An arginine on a loop is the most distinctive residue of this site on sulfide:quinone oxidoreductase from Thalassospira. The site also includes an acidic loop, a glycine-tyrosine-aspartate stretch and several nonpolar residues.

Target sequence: MKRLSDDLTVSPQLPLEAIDEIAKAGYKTIICNRPDDEDPGQPSFAEISAKAEAAGIKAIFQPVVSGNVTDADADAFAANLADAAKPIFAYCRTGTRCTILWSLANAGALPVQDIIKSASDAGYDMSPLLPRIAARA

Starting antibody Fv: VH: QVQLVQSGAEVKKPGASVKVSCKAFGYTFNGALVHWVRQAPGQGLEWVGWILFGSGNTNYAQKFQGRVTMTRDTSISTAYMELSRLRSDDTAVYYCARENQLREVLDIWGQGTMVTVSS VL: DIQMTQSPSSVSASVGDRVTIACRASESIGNLLNWYQQRPGKAPQLLIYAASNLESGVPSRFSGSGSGTDFTLTINSLQPEDFATYYCQQDKNSLLTFGGGTKLEIK

Co-folded model of the target and the binder:
Amino acid sequence: MKRLSDDLTVSPQLPLEAIDEIAKAGYKTIICNRPDDEDPGQPSFAEISAKAEAAGIKAIFQPVVSGNVTDADADAFAANLADAAKPIFAYCRTGTRCTILWSLANAGALPVQDIIKSASDAGYDMSPLLPRIAARA
Amino acid sequence: QVQLVQSGAEVKKPGASVKVSCKAFGYTFNGALVHWVRQAPGQGLEWVGWILFGSGNTNYAQKFQGRVTMTRDTSISTAYMELSRLRSDDTAVYYCARENQLREVLDIWGQGTMVTVSS
Amino acid sequence: DIQMTQSPSSVSASVGDRVTIACRASESIGNLLNWYQQRPGKAPQLLIYAASNLESGVPSRFSGSGSGTDFTLTINSLQPEDFATYYCQQDKNSLLTFGGGTKLEIK
Repeated sequence: MKRLSDDLTVSPQLPLEAIDEIAKAGYKTIICNRPDDEDPGQPSFAEISAKAEAAGIKAIFQPVVSGNVTDADADAFAANLADAAKPIFAYCRTGTRCTILWSLANAGALPVQDIIKSASDAGYDMSPLLPRIAARA
Repeated sequence: QVQLVQSGAEVKKPGASVKVSCKAFGYTFNGALVHWVRQAPGQGLEWVGWILFGSGNTNYAQKFQGRVTMTRDTSISTAYMELSRLRSDDTAVYYCARENQLREVLDIWGQGTMVTVSS
Repeated sequence: DIQMTQSPSSVSASVGDRVTIACRASESIGNLLNWYQQRPGKAPQLLIYAASNLESGVPSRFSGSGSGTDFTLTINSLQPEDFATYYCQQDKNSLLTFGGGTKLEIK
């Protein structure tokens, strides 16, 4: 798991057992960007949500298809980031979709080079996304 | 400038294990999947599994469950694949390949490691 | 598992010919299909991604088309360096599957 901002951490898929550690770390919201049944053995959102709610964490389902992150998806993610109790933990298969969503959601709000650097520090190369970030600014 | 360099050829007897390494140059693996794909002589490509380099999360083809272990050492940018209880039909070239983070395609491949299993 | 069926298994053609290779998925994969070229003794190389997008440095004589379950790779004006085996691969999920390959032999 890697912080993108003071309020947001992104992560690959975690096992259900890891949700208790997320609660102990003080996270208030989990956003799932991964559609159900993407890979065999994947915990469903229903299973994640049940475990999260039992631990006092709000779970939000915003699935995004791999390789097809739309501007509408970015807008919805921006609304979730603004409205949800912080700090927020977002996940998909690898964390990449969450990072794309964050990058597009912050277009025009952060300098594009700060977006690229924050993603790179977290291990996600968003530099090829630069024209799209600029277009949304 | 991105390059994946694999360990050298191995000759093993049935029942042994082999561990193949894949070192990245000019790239950090952190947020990317590293896939392992094998090719028996004269045959097609067969997916073995992947490791998410930064976390160590793995996913294996059902055929290899229980016999394959994928690991990594983040300090030296190296991924590993270990295959146990080798048999003659495990004779193949084993490739590592990185998954490009945005396009999610195998854009950079290692040179391959020949593993020969003979009695 | 999503099964990928490639045809033909081999083809013999002359320099300058147009060659078409077919790939069929066992279920709809949208446009999430990649093509690889493998020259003898070398690792596979990405040729086309998302059904129709050429990887950087790939000559324009290569093209890909299709969606859903049926895909084609076309080589216009075959060149001597195109002697290779071609593989399709589904990209809908992370459990990769490849077609059986098509060996292209130059007459």

Numbering is sequential along each chain. All structures and outcomes here are computed predictions, with nothing measured.

The first variant is light S94Q, in CDR-L3. The starting design has no reliable pose, so the serine's contacts are unknown. The binder with light S94Q is predicted to underperform the starting design, which remains the running best. The variant also lacks a trustworthy pose, leaving the drop unexplained.

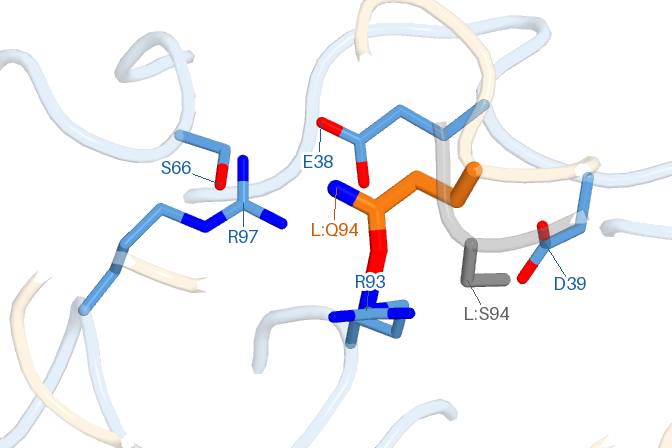
Light S94Q near target E38, D39 and R93, with the old side chain gray, the new one orange and target residues blue. Dashes in these pictures mark polar contacts in a single prediction; the discussion ignores those that don't recur across predictions.

Heavy N57T+N100P replaces asparagines in CDR-H2 and CDR-H3, neither with known contacts. The computed outcome is a loss of binding. Proline restricts the backbone, but with the pose still uncertain, neither replacement can be blamed.

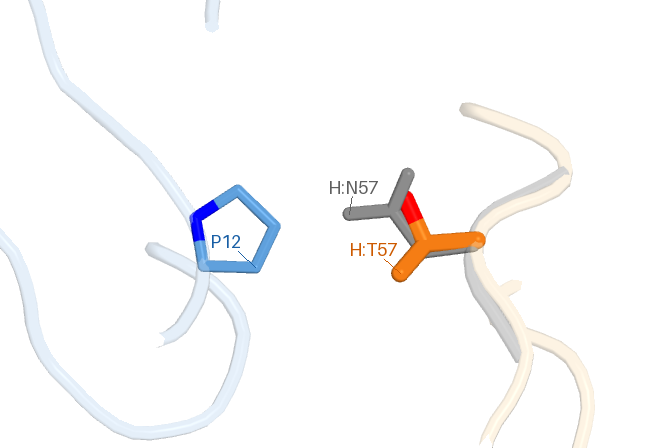
Heavy N57T near target P12, with the old binder laid onto the new pose.

Light N93R+S94T changes two CDR-L3 neighbours whose partners are likewise unknown. In the prediction, the pair appears to impair binding. The antibody again finds no settled placement, so contacts offer no explanation.

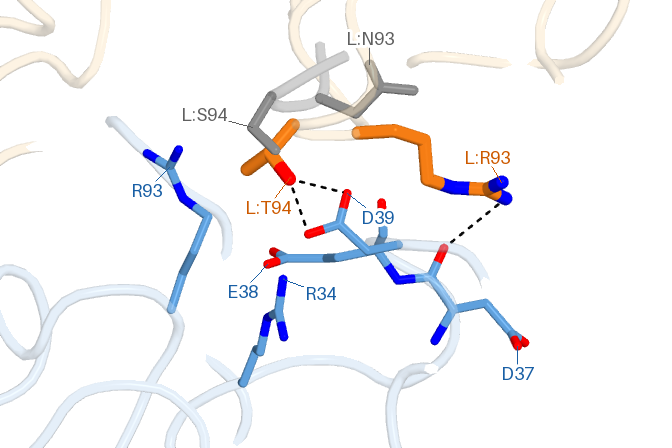
Light N93R+S94T with target R34, D37, E38, D39 and R93.

Heavy G31N adds a side chain to a CDR-H1 glycine with no assignable contacts. The modelled interface is likely better than that of the running best, and the replacement is kept. A credible pose emerges: heavy N31 hydrogen-bonds to the backbone of target A122 and G123, pairs its own backbone with target G123, and rests against target Y124. Replacing flexible glycine may steady the loop, while the amide suits the target's exposed backbone.

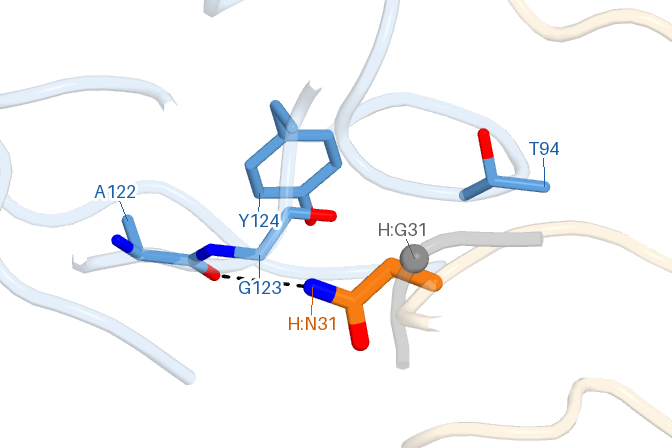
Heavy G31N with target T94, A122, G123 and Y124.

Heavy L33V+Q101H changes a CDR-H1 leucine lying against target T94 and a CDR-H3 glutamine hydrogen-bonded to the backbone of target D125. The variant is predicted to be about as good a binder as the running best, and is not kept. Heavy H101 preserves that bond and contacts target Y124 and D125, while heavy V33 only grazes target R93 and T94. Heavy E104 gains a salt bridge to target R93, but target G123 loses its packing with heavy N30 and its backbone pairing with heavy N31. These shifts may cancel.

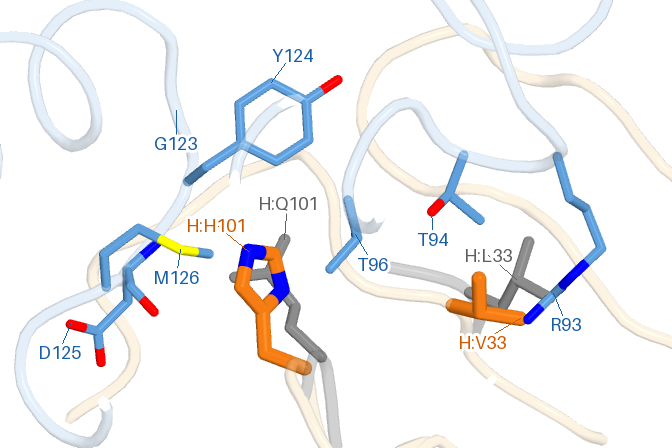
Heavy L33V+Q101H with target R93, T94, Y124 and D125.

Heavy S55L+L102I alters a CDR-H2 serine without a consistent partner and a CDR-H3 leucine touching target I100, M126 and P128. Our model suggests that the pair enhances recognition of the target, and both carry forward. Heavy L55 meets target P12, and heavy I102 sits on target M126, P128 and L129. Heavy E104 gains packing with target T96 and a salt bridge to target R97, while heavy N31 loses one bond to target G123. A better nonpolar fit is plausible, though neither replacement is tested alone.

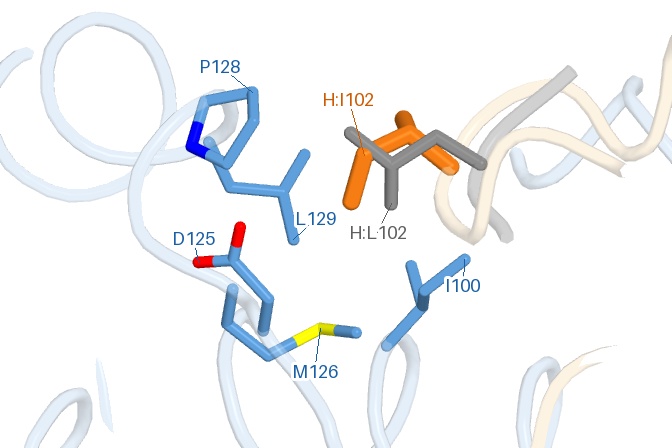
Heavy L102I with target I100, M126, P128 and L129.

Next is heavy N31L + light K92R. The asparagine bonds to the backbone of target A122 and G123 and touches target Y124; the CDR-L3 lysine only brushes target E38 and R93. The binder with both replacements is expected to roughly match the running best, which stands. Heavy L31 loses the bond to target A122, but keeps the backbone pairing with target G123 and contacts target K2 and Y124. Light R92 bonds to the backbone of target D36. The new contacts may offset the missing amide.

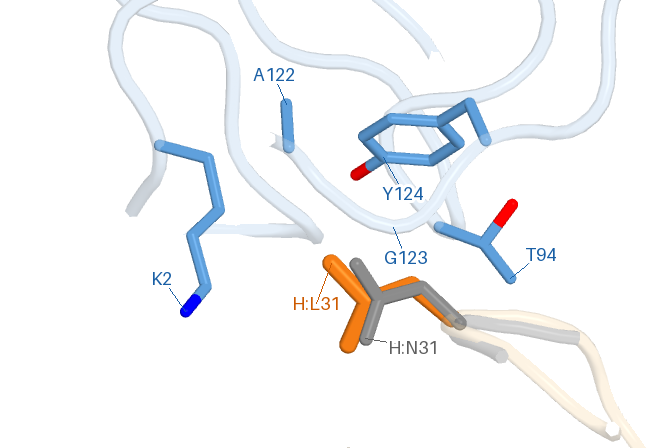
Heavy N31L with target K2, A122, G123 and Y124.

Heavy E104L replaces a CDR-H3 glutamate that hydrogen-bonds to target S66, lies against target T96 and forms a salt bridge with target R97. The predicted outcome is a large loss of binding, and the variant is dropped. No dependable pose remains. Leucine offers neither charge nor side-chain hydrogen bonds, which this polar, arginine-bearing patch probably requires.

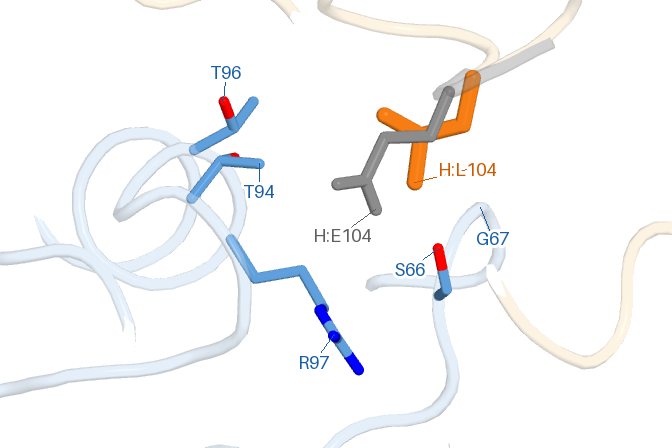
Heavy E104L with target S66, T94, T96 and R97.

Light K92N changes the lysine that skims target E38 and R93. In the model, it appears to impair binding severely, and the running best stays. The pose becomes uncertain, which such faint contacts do not explain. Since arginine is tolerated in an earlier pair, length or positive charge may matter near the target's acidic loop.

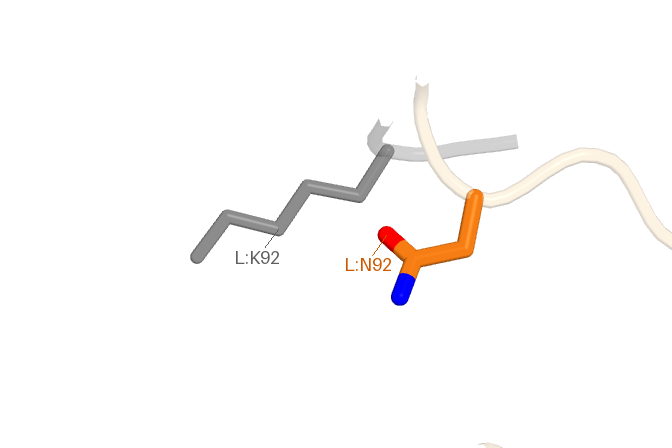
Light K92N, with no target residue close enough to be drawn.

Heavy Q101L replaces the glutamine that touches target Y124 and bonds to the backbone of target D125. The computed interface is likely far worse than that of the running best, and the replacement is discarded. The antibody can no longer be placed reliably. Glutamine and histidine both make the bond and leucine's side chain cannot, suggesting that this polar contact matters.

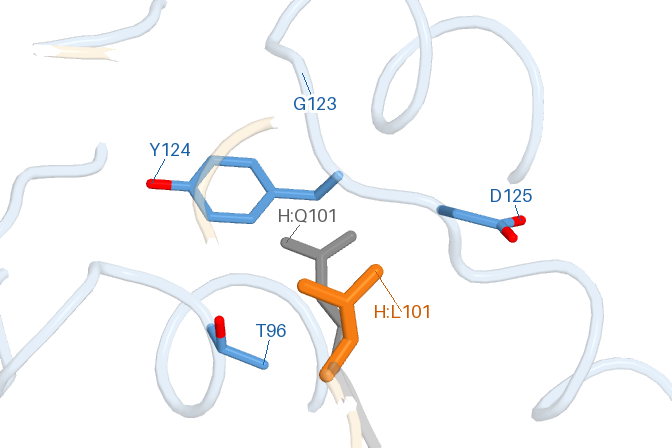
Heavy Q101L with target T96, G123, Y124 and D125.

Heavy L106A shortens a CDR-H3 leucine with no lasting target contact. The variant is predicted to be a better binder than the running best, and succeeds it. The alanine has no regular partner either, but heavy E104 gains packing against target S66. The effect is probably indirect, perhaps through how the loop settles.

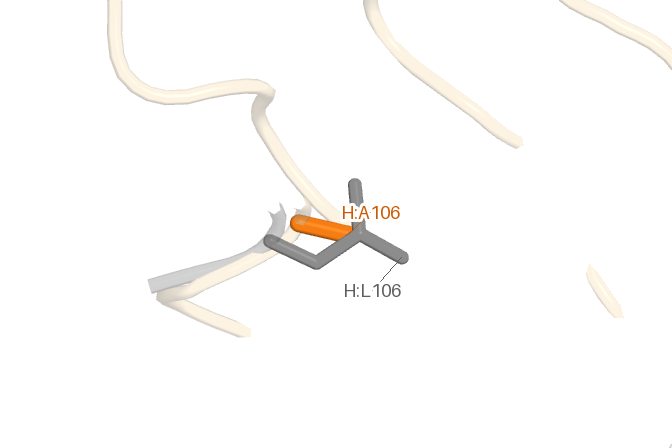
Heavy L106A, with no target residue near enough to be shown.

Heavy N31T+R103H changes the asparagine engaging target A122, G123 and Y124, and a CDR-H3 arginine in glancing contact with target S66 and G67. Our model suggests that the pair hinders recognition, so neither is kept. Heavy T31 still touches target Y124 and bonds to target G123, but the backbone-to-backbone pairing and the bond to target A122 disappear. Heavy H103 stays marginal, and heavy E104 loses its packing with target S66. Threonine's branching may disturb the backbone fit, although the histidine could also contribute.

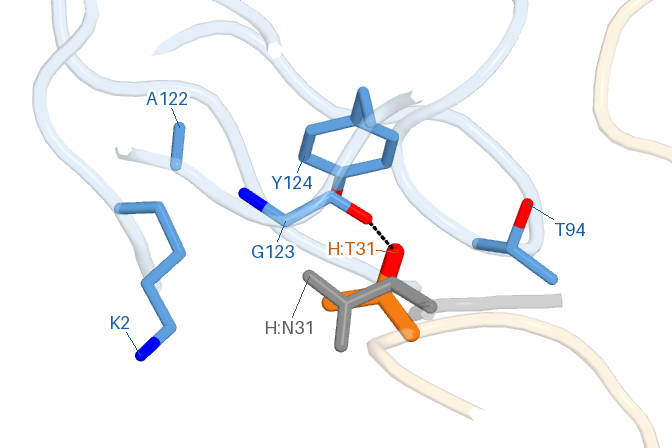
Heavy N31T with target K2, A122, G123 and Y124.

Heavy N30G+L55D replaces a CDR-H1 asparagine resting on target G123 and the leucine on target P12. The binder with this pair is predicted to outbind the running best, and both are retained. Each new residue only grazes the former partner, and heavy E104 loses its packing with target S66, but heavy N31 regains its second bond to target G123. Glycine may let its neighbour align better, though the contacts explain the gain only partly.

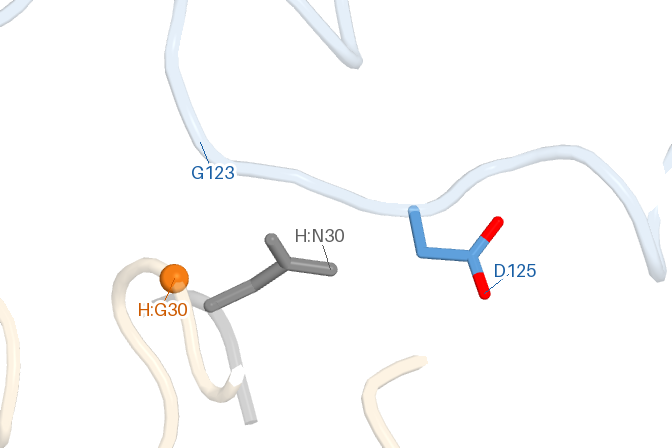
Heavy N30G with target G123 and D125.

Heavy G30L+N31Q changes that glycine, in faint contact with target G123, and the asparagine held against target A122, G123 and Y124. The modelled outcome is no real change in binding, and the running best stands. Heavy L30 remains peripheral. Heavy Q31 loses the side-chain hydrogen bonds but keeps the backbone pairing and contacts target K2, G123 and Y124. Heavy D55 gains a salt bridge to target K2 as heavy E99 loses one to target R93, possibly an even trade.

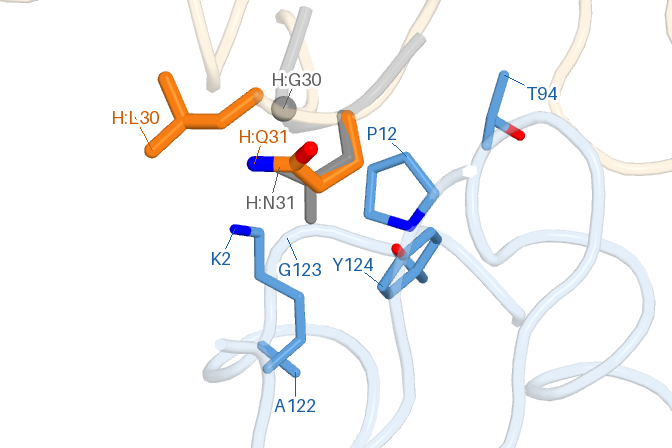
Heavy G30L+N31Q with target K2, A122, G123 and Y124.

Heavy A32S+L33A alters a CDR-H1 alanine without a stable contact and the leucine beside target T94. In the prediction, the pair appears to improve binding, and both are kept. Heavy S32 has no steady partner, and heavy A33 just reaches target R93. Elsewhere, heavy W50 gains packing with target R93, heavy N31 meets target K2, and heavy E104 bonds to target T94. The salt bridge from heavy E104 to target R97 is lost, as is the contact of light N93 with target D39. Less bulk may let neighbours close in, but the serine's share is unknown.

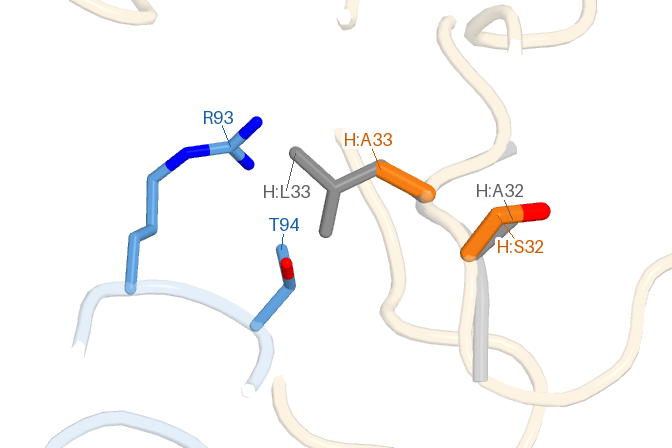
Heavy A32S+L33A with target R93 and T94.

The overall best carries heavy N30G+G31N+A32S+L33A+S55D+L102I+L106A and an unchanged light chain. It has a confidently modelled interface and is predicted to bind far better than the start.

Final sequence: VH: QVQLVQSGAEVKKPGASVKVSCKAFGYTFGNSAVHWVRQAPGQGLEWVGWILFGDGNTNYAQKFQGRVTMTRDTSISTAYMELSRLRSDDTAVYYCARENQIREVADIWGQGTMVTVSS VL: DIQMTQSPSSVSASVGDRVTIACRASESIGNLLNWYQQRPGKAPQLLIYAASNLESGVPSRFSGSGSGTDFTLTINSLQPEDFATYYCQQDKNSLLTFGGGTKLEIK

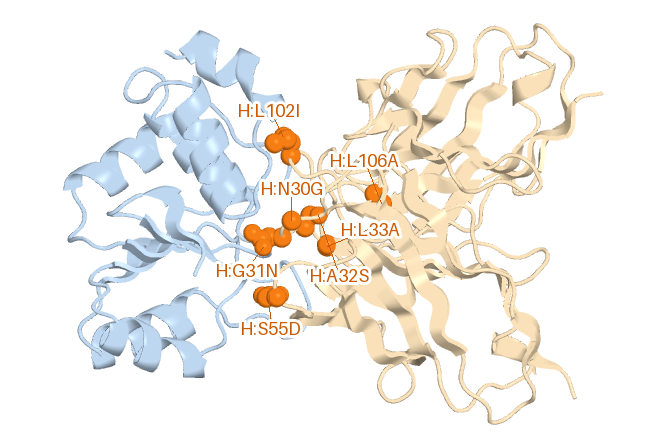
The whole final complex, with the target pale blue, the binder pale orange and side chains that differ from the start as orange spheres.

The predictions favor a binder that hydrogen-bonds to the target's backbone from A122 to D125. Heavy 31 suits asparagine, while leucine and glutamine, which preserve the backbone pairing, are tolerated in paired replacements. Heavy 101 needs a hydrogen-bonding side chain such as glutamine. Target R93 is met by two acids, heavy E99 and E104, and by aromatic heavy W50, with heavy E104 also bonding to target S66 and T94.

Around this polar centre, nonpolar side chains fit: heavy I102 on target M126, P128 and L129, heavy L52 on target P12 and T94, light L32 on target V65, and light L95 on target D39 and P40. Light S94 adds hydrogen bonds to target D39. A small residue is favored at heavy 106 and, on evidence from pairs only, at heavy 30 and 33. The predictions argue most strongly against leucine at heavy 101 or 104 and asparagine at light 92, where a long, positive side chain seems preferable.